Engineer: The target is a putative bacterial gamma-glutamylcyclotransferase, or one domain of it: MEHTERLFVYGTLRRPSVQKTVFGRTTRGVPDMLRRYRRSILTIKSIPYPVAVRSRSGRIQGSVLEVAKRELKKIDRYETRAYKRKRLVLESGVLAWVFVRA

The starting binder is a nanobody, numbered sequentially along its chain: EVQLVESGGGLVQPGGSLRLSCAASGFTFSKYAMAWFRQAPGKEREFVAESVWAGLTDYGASVVGRFTMSRDDSKNTVYLQMNSLRAEDTAVYYCAASRHPGDLGPYHYWGQGTLVTVSS

Modelled complex:
């Protein structure tokens, strides 16, 4: 049995066509929420990027994907150096990887 | 040539409504996440809403329940219906488009903005 990872996604990886492109299959995400963060913009060399930033009253709606470790590595290659993965506890109590500001 | 053109901004009283439109051209619209942002004078640009695709829309906490974003892929247009407007909704509203193979990519295209003023 292949070990799976939980990844909270709040952007376009929730779209099945993007999943297929990135890791070759689709998977049904489970809706969840990241508390104490809000969506903001980080501008790098004049290009705006979405970013999750700490916010006491903030919430980000997203989905939890269950993916293999190899799939998570593929996903990492598609995110820019503007982000890093951090394990965070979601509103449901689930522990998941989340891309946050590097 | 990519263009995003916002329209529908104007002066409105508190409690009123406005509907913004953003017409897009120059790219395959259905493949892009489309978003609304706003910027009040002296403040950082704030996320308002994003249509990830026709079946999924996210809202910022400050507008959820009052604003509704919709998307018409056949017309390459997104809309922002703004109800129960408040003075703090006064801002320039920007349309943006993002396509990336991952979850979080840059907003590649931006409109020039349309001004919404909420004042008595």
């Amino acid at each position: 049995m292949e070990h799976t990872e939980r990844l909270f996604v709040y952007g376009t990886l929730r779209r099945p066509s993007v999943q297929k492109t990135v890791f070759g299959r689709t998977t049904r995400g489970v809706p969840d929420m990241l508390r104490r963060y809000r969506r903001s913009i980080l501008t790098i060399k004049s290009i705006p990027y979405p970013v999750a930033v700490r916010s006491r009253s903030g919430r980000i709606q997203g989905s939890v994907l269950e993916v293999a470790k190899r799939e998570l590595k593929k996903i990492d290659r598609y995110e820019t150096r503007a982000y890093k993965r951090k394990r965070l506890v979601l509103e449901s109590g689930v522990l998941a990887w989340v891309f946050v500001r590097a | 040539e990519v263009q995003l053109v916002e329209s529908g901004g104007g002066l409105v009283q508190p409690g009123g409504s406005l509907r913004l439109s953003c017409a897009a051209s120059g790219f395959t619209f259905s493949k892009y996440a489309m978003a609304w942002f706003r910027q009040a004078p002296g403040k950082e640009r704030e996320f308002v809403a994003e249509s990830v695709w026709a079946g999924l829309t996210d809202y910022g906490a400050s507008v959820v329940g009052r604003f509704t974003m919709s998307r018409d892929d056949s017309k390459n247009t997104v809309y922002l219906q703004m109800n129960s407007l408040r003075a703090e909704d006064t801002a320039v509203y920007y349309c943006a488009a993002s396509r990336h193979p991952g979850d979080l990519g840059p907003y590649h295209y931006w409109g020039q903005g349309t001004l919404v003023t909420v004042s008595s």

Where do they meet?

Analyst: The nanobody's CDR3 lies against the target's Tyr10–Gly11 loop, the helix beginning at Thr12, and a hydrophobic patch including Pro50 and Tyr83. CDR2 faces target Arg14, Arg15 and Arg39, while the framework covers target Ile41. All structures and binding outcomes here are computational estimates, and none has been measured.

Engineer: What happens with H100Q+D103I+G105Y in CDR3?

Analyst: Predicted binding is weaker. Asp103 hydrogen-bonds to the target backbone from Tyr10 to Leu13, which isoleucine's side chain cannot do; it lies against target Tyr10 and Phe99 instead. Gln100 loses histidine's bond to target Thr12, and Tyr105 reaches target Val22. The lost polar bonds are a plausible cause, though the swaps aren't separated.

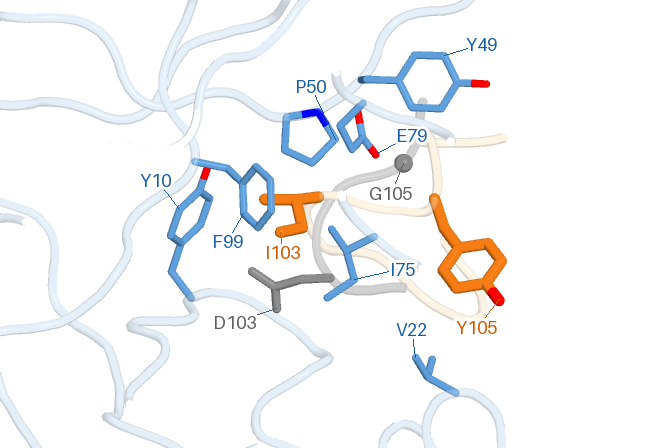
D103I and G105Y near target Tyr10, Val22 and Phe99, with old side chains gray, new ones orange and target residues blue. Each close-up shows one of several predicted models, with close polar atoms joined by dashes; a bond that most other predictions lack is treated as absent in the text.

Engineer: And H100M+P101T?

Analyst: This candidate ranks better and becomes the parent. Met100 gives up histidine's hydrogen bond but nestles against target Thr12, Arg15 and Val18. Thr101 only grazes target Tyr78, where proline rested. A flexible, nonpolar methionine may suit this surface, although either swap could be responsible.

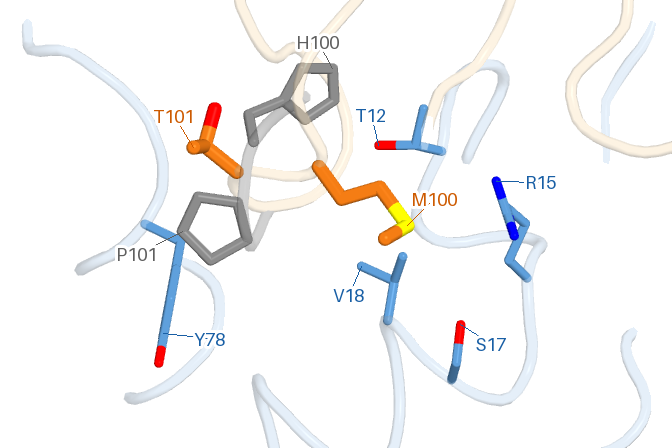
H100M and P101T beside target Thr12, Arg15, Val18 and Tyr78.

Engineer: With those carried forward, how does L56I+D103E+Y107F fare?

Analyst: It is a much poorer predicted binder. Ile56 in CDR2 still touches target Arg14, and Glu103 keeps aspartate's bonds to the target backbone while extending to Phe99. Phe107 in CDR3, lacking tyrosine's hydroxyl, loses the hydrogen bond to target Arg39, and also its contact with Tyr49. Those losses, or the longer acid at 103, may account for it.

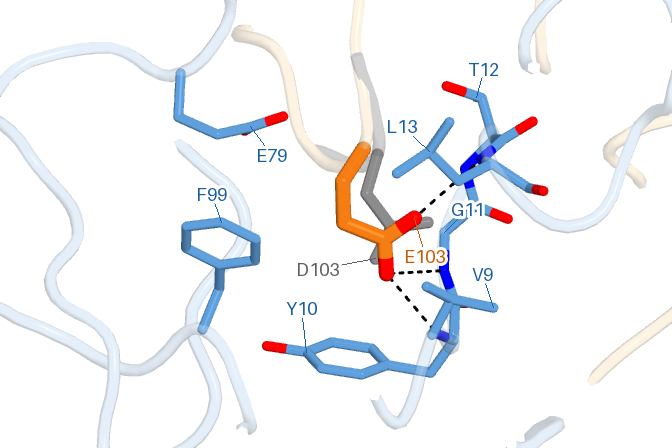
D103E beside target Val9 to Leu13 and Phe99.

Engineer: What about V52L+L104F?

Analyst: The pair is computed to be strongly unfavorable. In CDR2, Leu52 loses valine's contact and backbone hydrogen bond with target Arg15. In CDR3, Leu104 sits among target Tyr10, Pro50 and Tyr83; phenylalanine keeps those neighbors and adds Phe99. Touching more need not mean fitting better, and the ring may be too bulky.

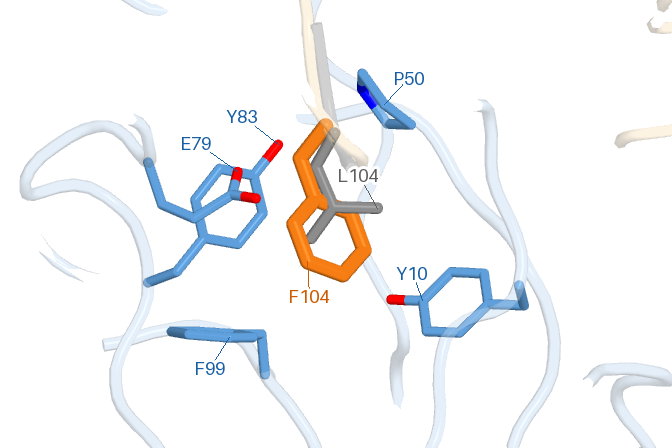
L104F among target Tyr10, Pro50, Tyr83 and Phe99.

Engineer: How does K31W+L104Y compare?

Analyst: It ranks far worse than the parent. Position 31 in CDR1 makes no lasting contact as either residue. Tyr104 reaches target Phe99 but loses Pro50 and the backbone bond to Glu79, while neighboring Asp103 loses its main-chain bond with target Thr12. I infer that the ring unsettles the loop.

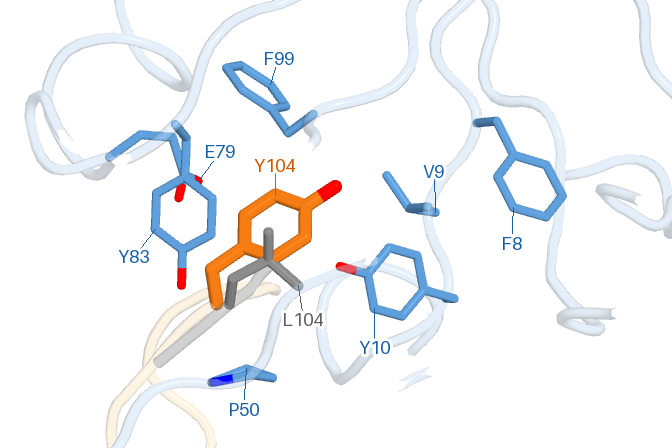
L104Y near target Tyr10, Pro50, Glu79 and Phe99.

Engineer: What do L56S+G102A do?

Analyst: Predicted binding is much weaker. The small Ser56 gives up leucine's contact with target Arg14. In CDR3, Ala102 keeps glycine's backbone bond to target Thr12 and adds contact with Tyr78, but binder Asp103 now sits close to target Glu79. Both lost packing and repulsion between the acids could contribute.

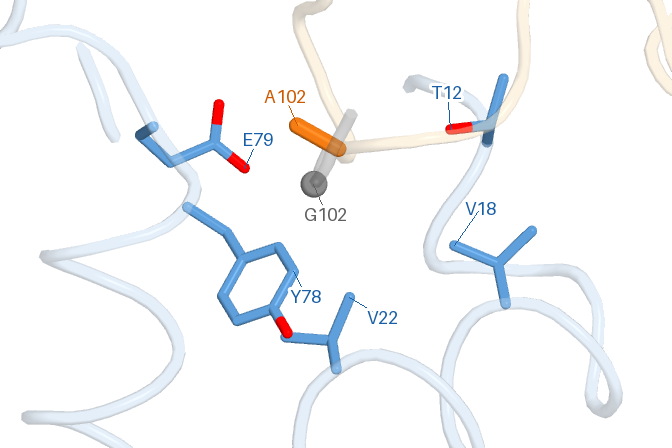
G102A near target Thr12, Tyr78 and Glu79.

Engineer: And K31N+Y32D+D103S?

Analyst: That ranks far worse, and the complex cannot be modelled reliably. Neither CDR1 position has a steady partner in the parent, so suspicion falls on Ser103, probably too short to replace aspartate's bonds to the target backbone.

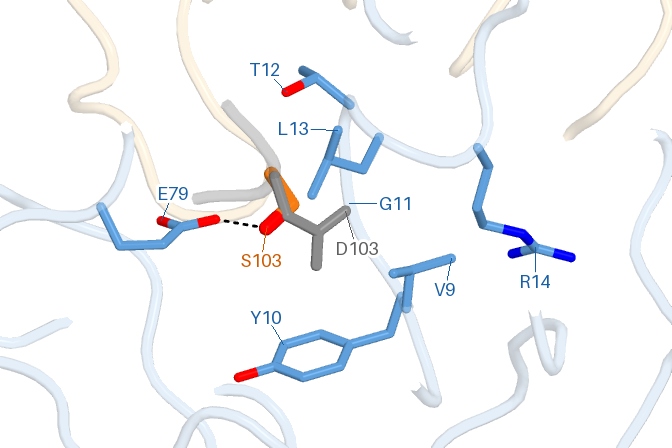
D103S beside the target stretch from Val9 to Arg14.

Engineer: What comes of V52I+T101N?

Analyst: Predicted binding is essentially unchanged, and the parent stays. Ile52 keeps valine's contact with target Thr12 but not its hold on Arg15. Asn101, like threonine, only brushes target Thr12 and Tyr78. Both positions appear to tolerate these modest changes.

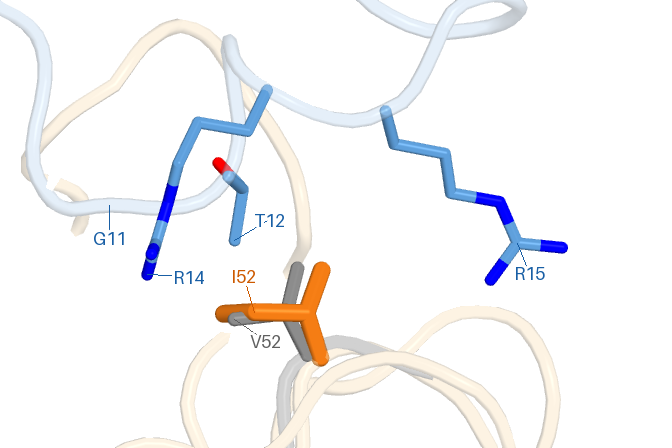
V52I near target Thr12 and Arg15.

Engineer: How about D58Q+D103L+G105K?

Analyst: The combination is computed to be highly unfavorable, with no trustworthy placement. In the parent, CDR2's Asp58 forms salt bridges with target Arg14 and Arg39, which neutral glutamine cannot. Leucine cannot supply Asp103's side-chain hydrogen bonds, and Lys105 adds bulk near target Tyr49 and Pro50. Any of these could matter.

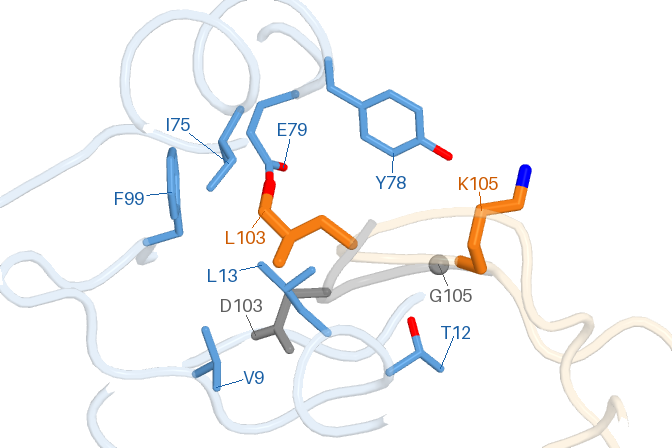
D103L and G105K with target Thr12, Leu13, Tyr78 and Glu79.

Engineer: What is the result for W53D+L104F?

Analyst: It is a far poorer predicted binder. In CDR2, Trp53 lies against target Arg14 and Arg15; aspartate loses the former but forms a salt bridge with the latter. Phe104 again adds target Phe99, while losing the backbone bond to Glu79. Since the other large-ring candidates at 104 also suffer, I suspect that swap.

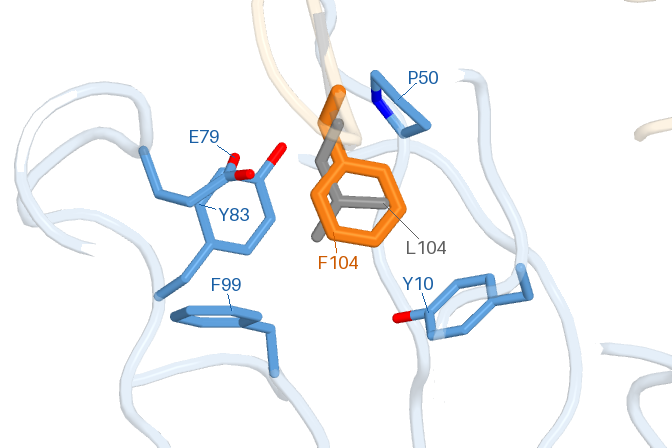
L104F with target Tyr10, Glu79, Tyr83 and Phe99.

Engineer: And L104Y+G105S+P106Y, all in CDR3?

Analyst: Predicted binding is far weaker, and the pose is too uncertain to read new contacts. The parent's Pro106 rests against target Ile47 and Tyr49. Replacing a rigid proline and a flexible glycine while enlarging 104 may distort the loop.

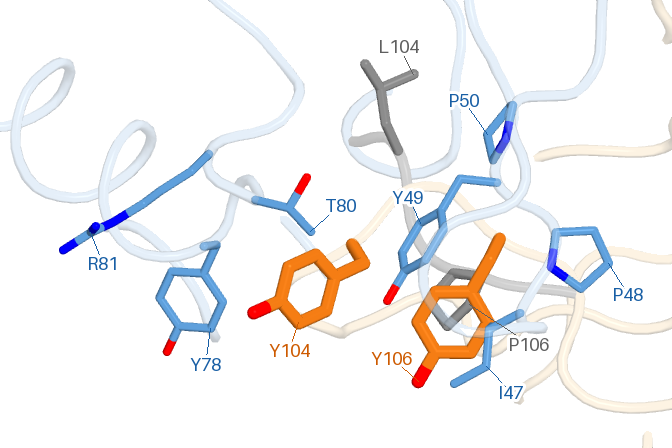
L104Y and P106Y, overlaid on the parent's pose, near target Ile47, Tyr49 and Pro50.

Engineer: What about L56D+L104S+P106K?

Analyst: This ranks much worse, again without a dependable structure. The swaps replace nonpolar side chains that meet target Arg14, the Tyr10 patch and Tyr49, respectively. Polar replacements probably cover those surfaces poorly, even though an acid at 56 might seem a match for arginine.

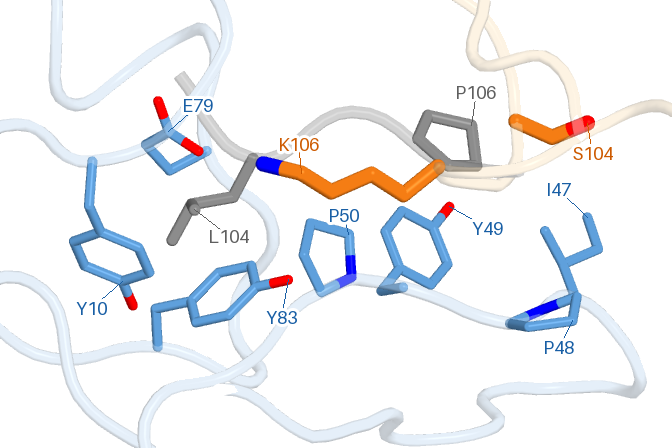
L104S and P106K, overlaid on the parent's pose, near target Tyr10, Tyr49 and Tyr83.

Engineer: How does L56S+L104Q+G105E do?

Analyst: It is computed to be very unfavorable, and its placement is unresolved. Both leucines are gone, from target Arg14 and the hydrophobic patch, and an acid replaces the glycine skimming target Pro50. Lost nonpolar packing is a reasonable guess.

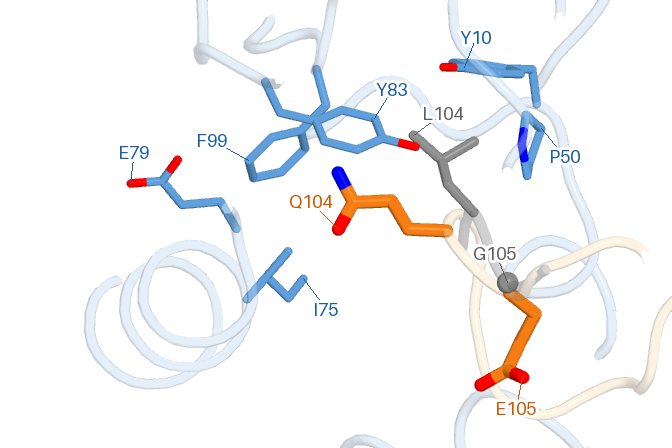
L104Q and G105E near target Tyr10, Pro50 and Tyr83.

Engineer: And V52I+W53D+H108R?

Analyst: Predicted binding is stronger, making this the new parent. Ile52 retains valine's contacts with target Thr12 and Arg15, including the backbone bond. Asp53 only skims Arg15, replacing tryptophan's broader contact. In CDR3, Arg108 grazes target Ile47, where histidine had no regular partner, and binder Pro106 loses that residue. An acid near the target's arginines may help electrostatically, but the contacts don't explain the gain or single out a swap.

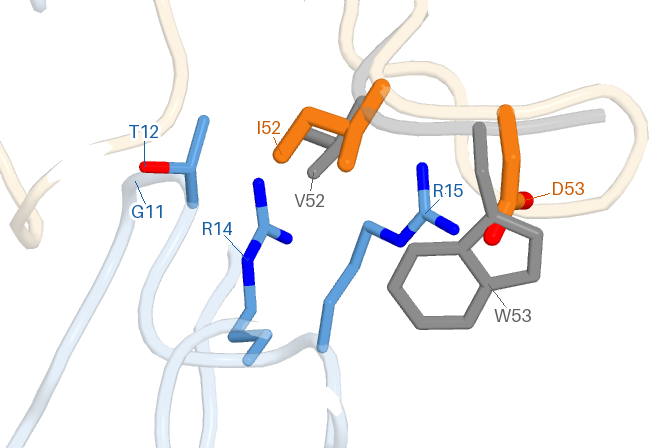
V52I and W53D beside target Thr12, Arg14 and Arg15.

Engineer: From that parent, what about D58F+G102N+Y107G?

Analyst: The candidate ranks far worse, with no credible pose. Phenylalanine cannot make Asp58's salt bridges, and glycine lacks Tyr107's ring and hydroxyl, so target Arg39 would lose both partners. Asn102 might also crowd the loop near target Thr12.

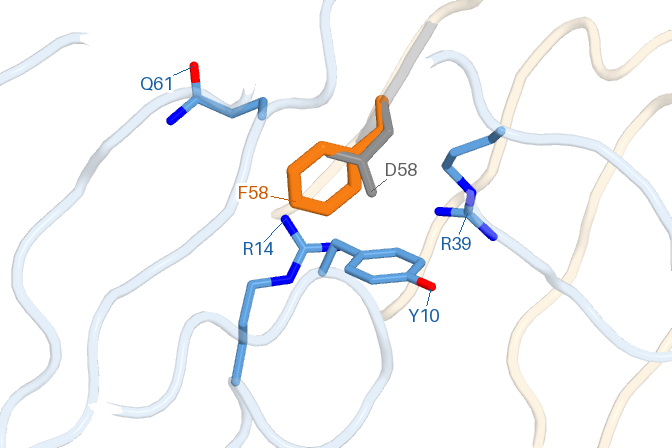
D58F, overlaid on the parent's pose, near target Arg14 and Arg39.

Engineer: What happens with L104N+G105S?

Analyst: Predicted binding is much weaker. Asn104 hydrogen-bonds to target Tyr10 and Glu79 but gives up leucine's contacts with Pro50 and Phe99. Ser105 makes only glancing contact, and binder Asp103 loses its main-chain bond with target Thr12. The new polar bonds apparently don't repay those losses.

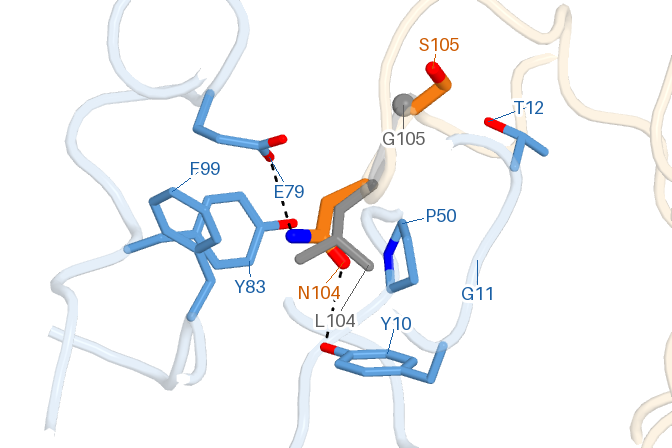
L104N and G105S near target Tyr10, Pro50, Glu79 and Phe99.

Engineer: And D103E+L104N?

Analyst: It is a poorer predicted binder. Glu103 preserves the side-chain bonds to the target loop but loses the main-chain bond with Thr12. Asn104 bonds to target Glu79 and leaves Tyr10 and Phe99, the latter now touched by Glu103. The drop is smaller than for other candidates carrying either swap, and the contacts don't clearly say why.

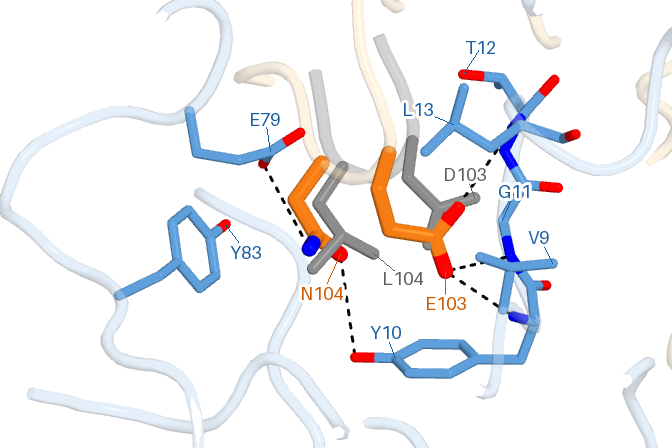
D103E and L104N beside target Tyr10 to Leu13, Glu79 and Tyr83.

Engineer: How does T101W+D103Y fare?

Analyst: It ranks far worse. Tyr103 abandons aspartate's site for target Val22, Ile75 and Tyr78, while Trp101, like threonine, makes only slight contact. Binder Asp58 also loses its salt bridge to target Arg39. The binder seems to shift, perhaps because the ring cannot occupy the acid's place.

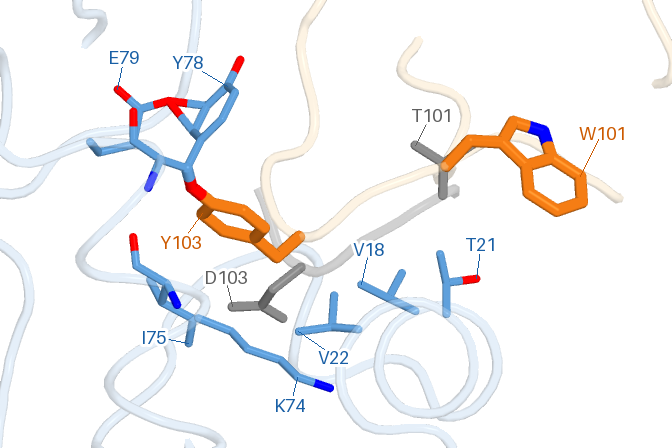
D103Y and T101W near target Val22, Ile75 and Tyr78, with the old binder overlaid on the new pose.

Engineer: What about L104F+P106S?

Analyst: The pair is computed to be strongly unfavorable. Phe104 keeps leucine's hydrophobic neighbors but loses the backbone bond to target Glu79. Ser106 still touches target Tyr49 but lacks proline's rigidity. A less well-shaped loop is a possible explanation.

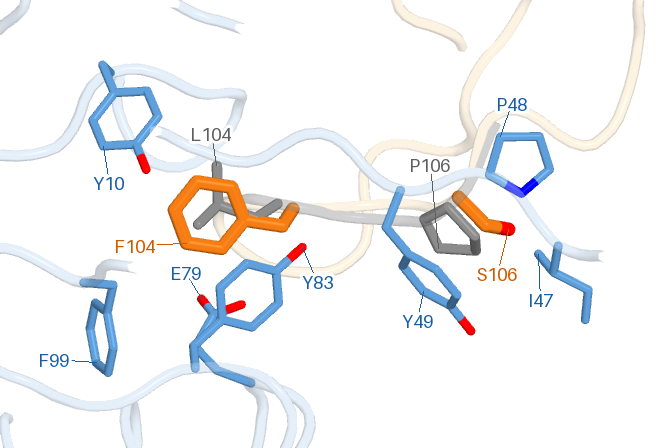
L104F and P106S near target Tyr10, Tyr49, Glu79 and Tyr83.

Engineer: Which design comes out best overall?

Analyst: The one carrying V52I+W53D+H100M+P101T+H108R, which ranks far better than the start and has a confidently predicted interface: EVQLVESGGGLVQPGGSLRLSCAASGFTFSKYAMAWFRQAPGKEREFVAESIDAGLTDYGASVVGRFTMSRDDSKNTVYLQMNSLRAEDTAVYYCAASRMTGDLGPYRYWGQGTLVTVSS

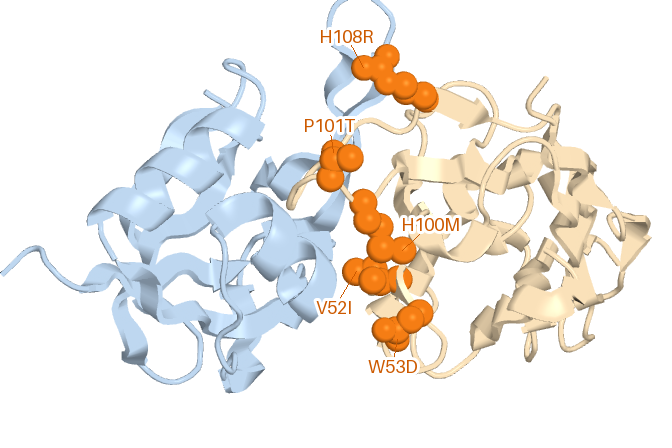
The final complex, with the target pale blue, the binder pale orange and side chains that differ from the start as orange spheres.

Engineer: So what does this target want from a binder?

Analyst: The predictions favor a CDR3 anchored by Asp103, whose short acidic side chain bonds to the target backbone from Tyr10 to Leu13, and Leu104, which fits among target Tyr10, Pro50, Tyr83 and Phe99. Every candidate changing either ranks worse, though always alongside other swaps. They also favor keeping Gly102, Gly105 and Pro106, which probably shape the loop, and Tyr107, which bonds to target Arg39 and Pro48.

In CDR2, the favored designs keep Glu50 and Asp58 paired with target arginines, Leu56 against target Arg14, and valine or isoleucine at 52. Framework Phe37, Arg45, Phe47 and Trp110 also meet the target throughout the favored designs. The predicted gains come around this core, with methionine at 100 and swaps at 52, 53, 101 and 108, none tested alone. The predictions argue against aromatic or polar replacements at 104, losing or lengthening the acid at 103, and removing the partners of target Arg39.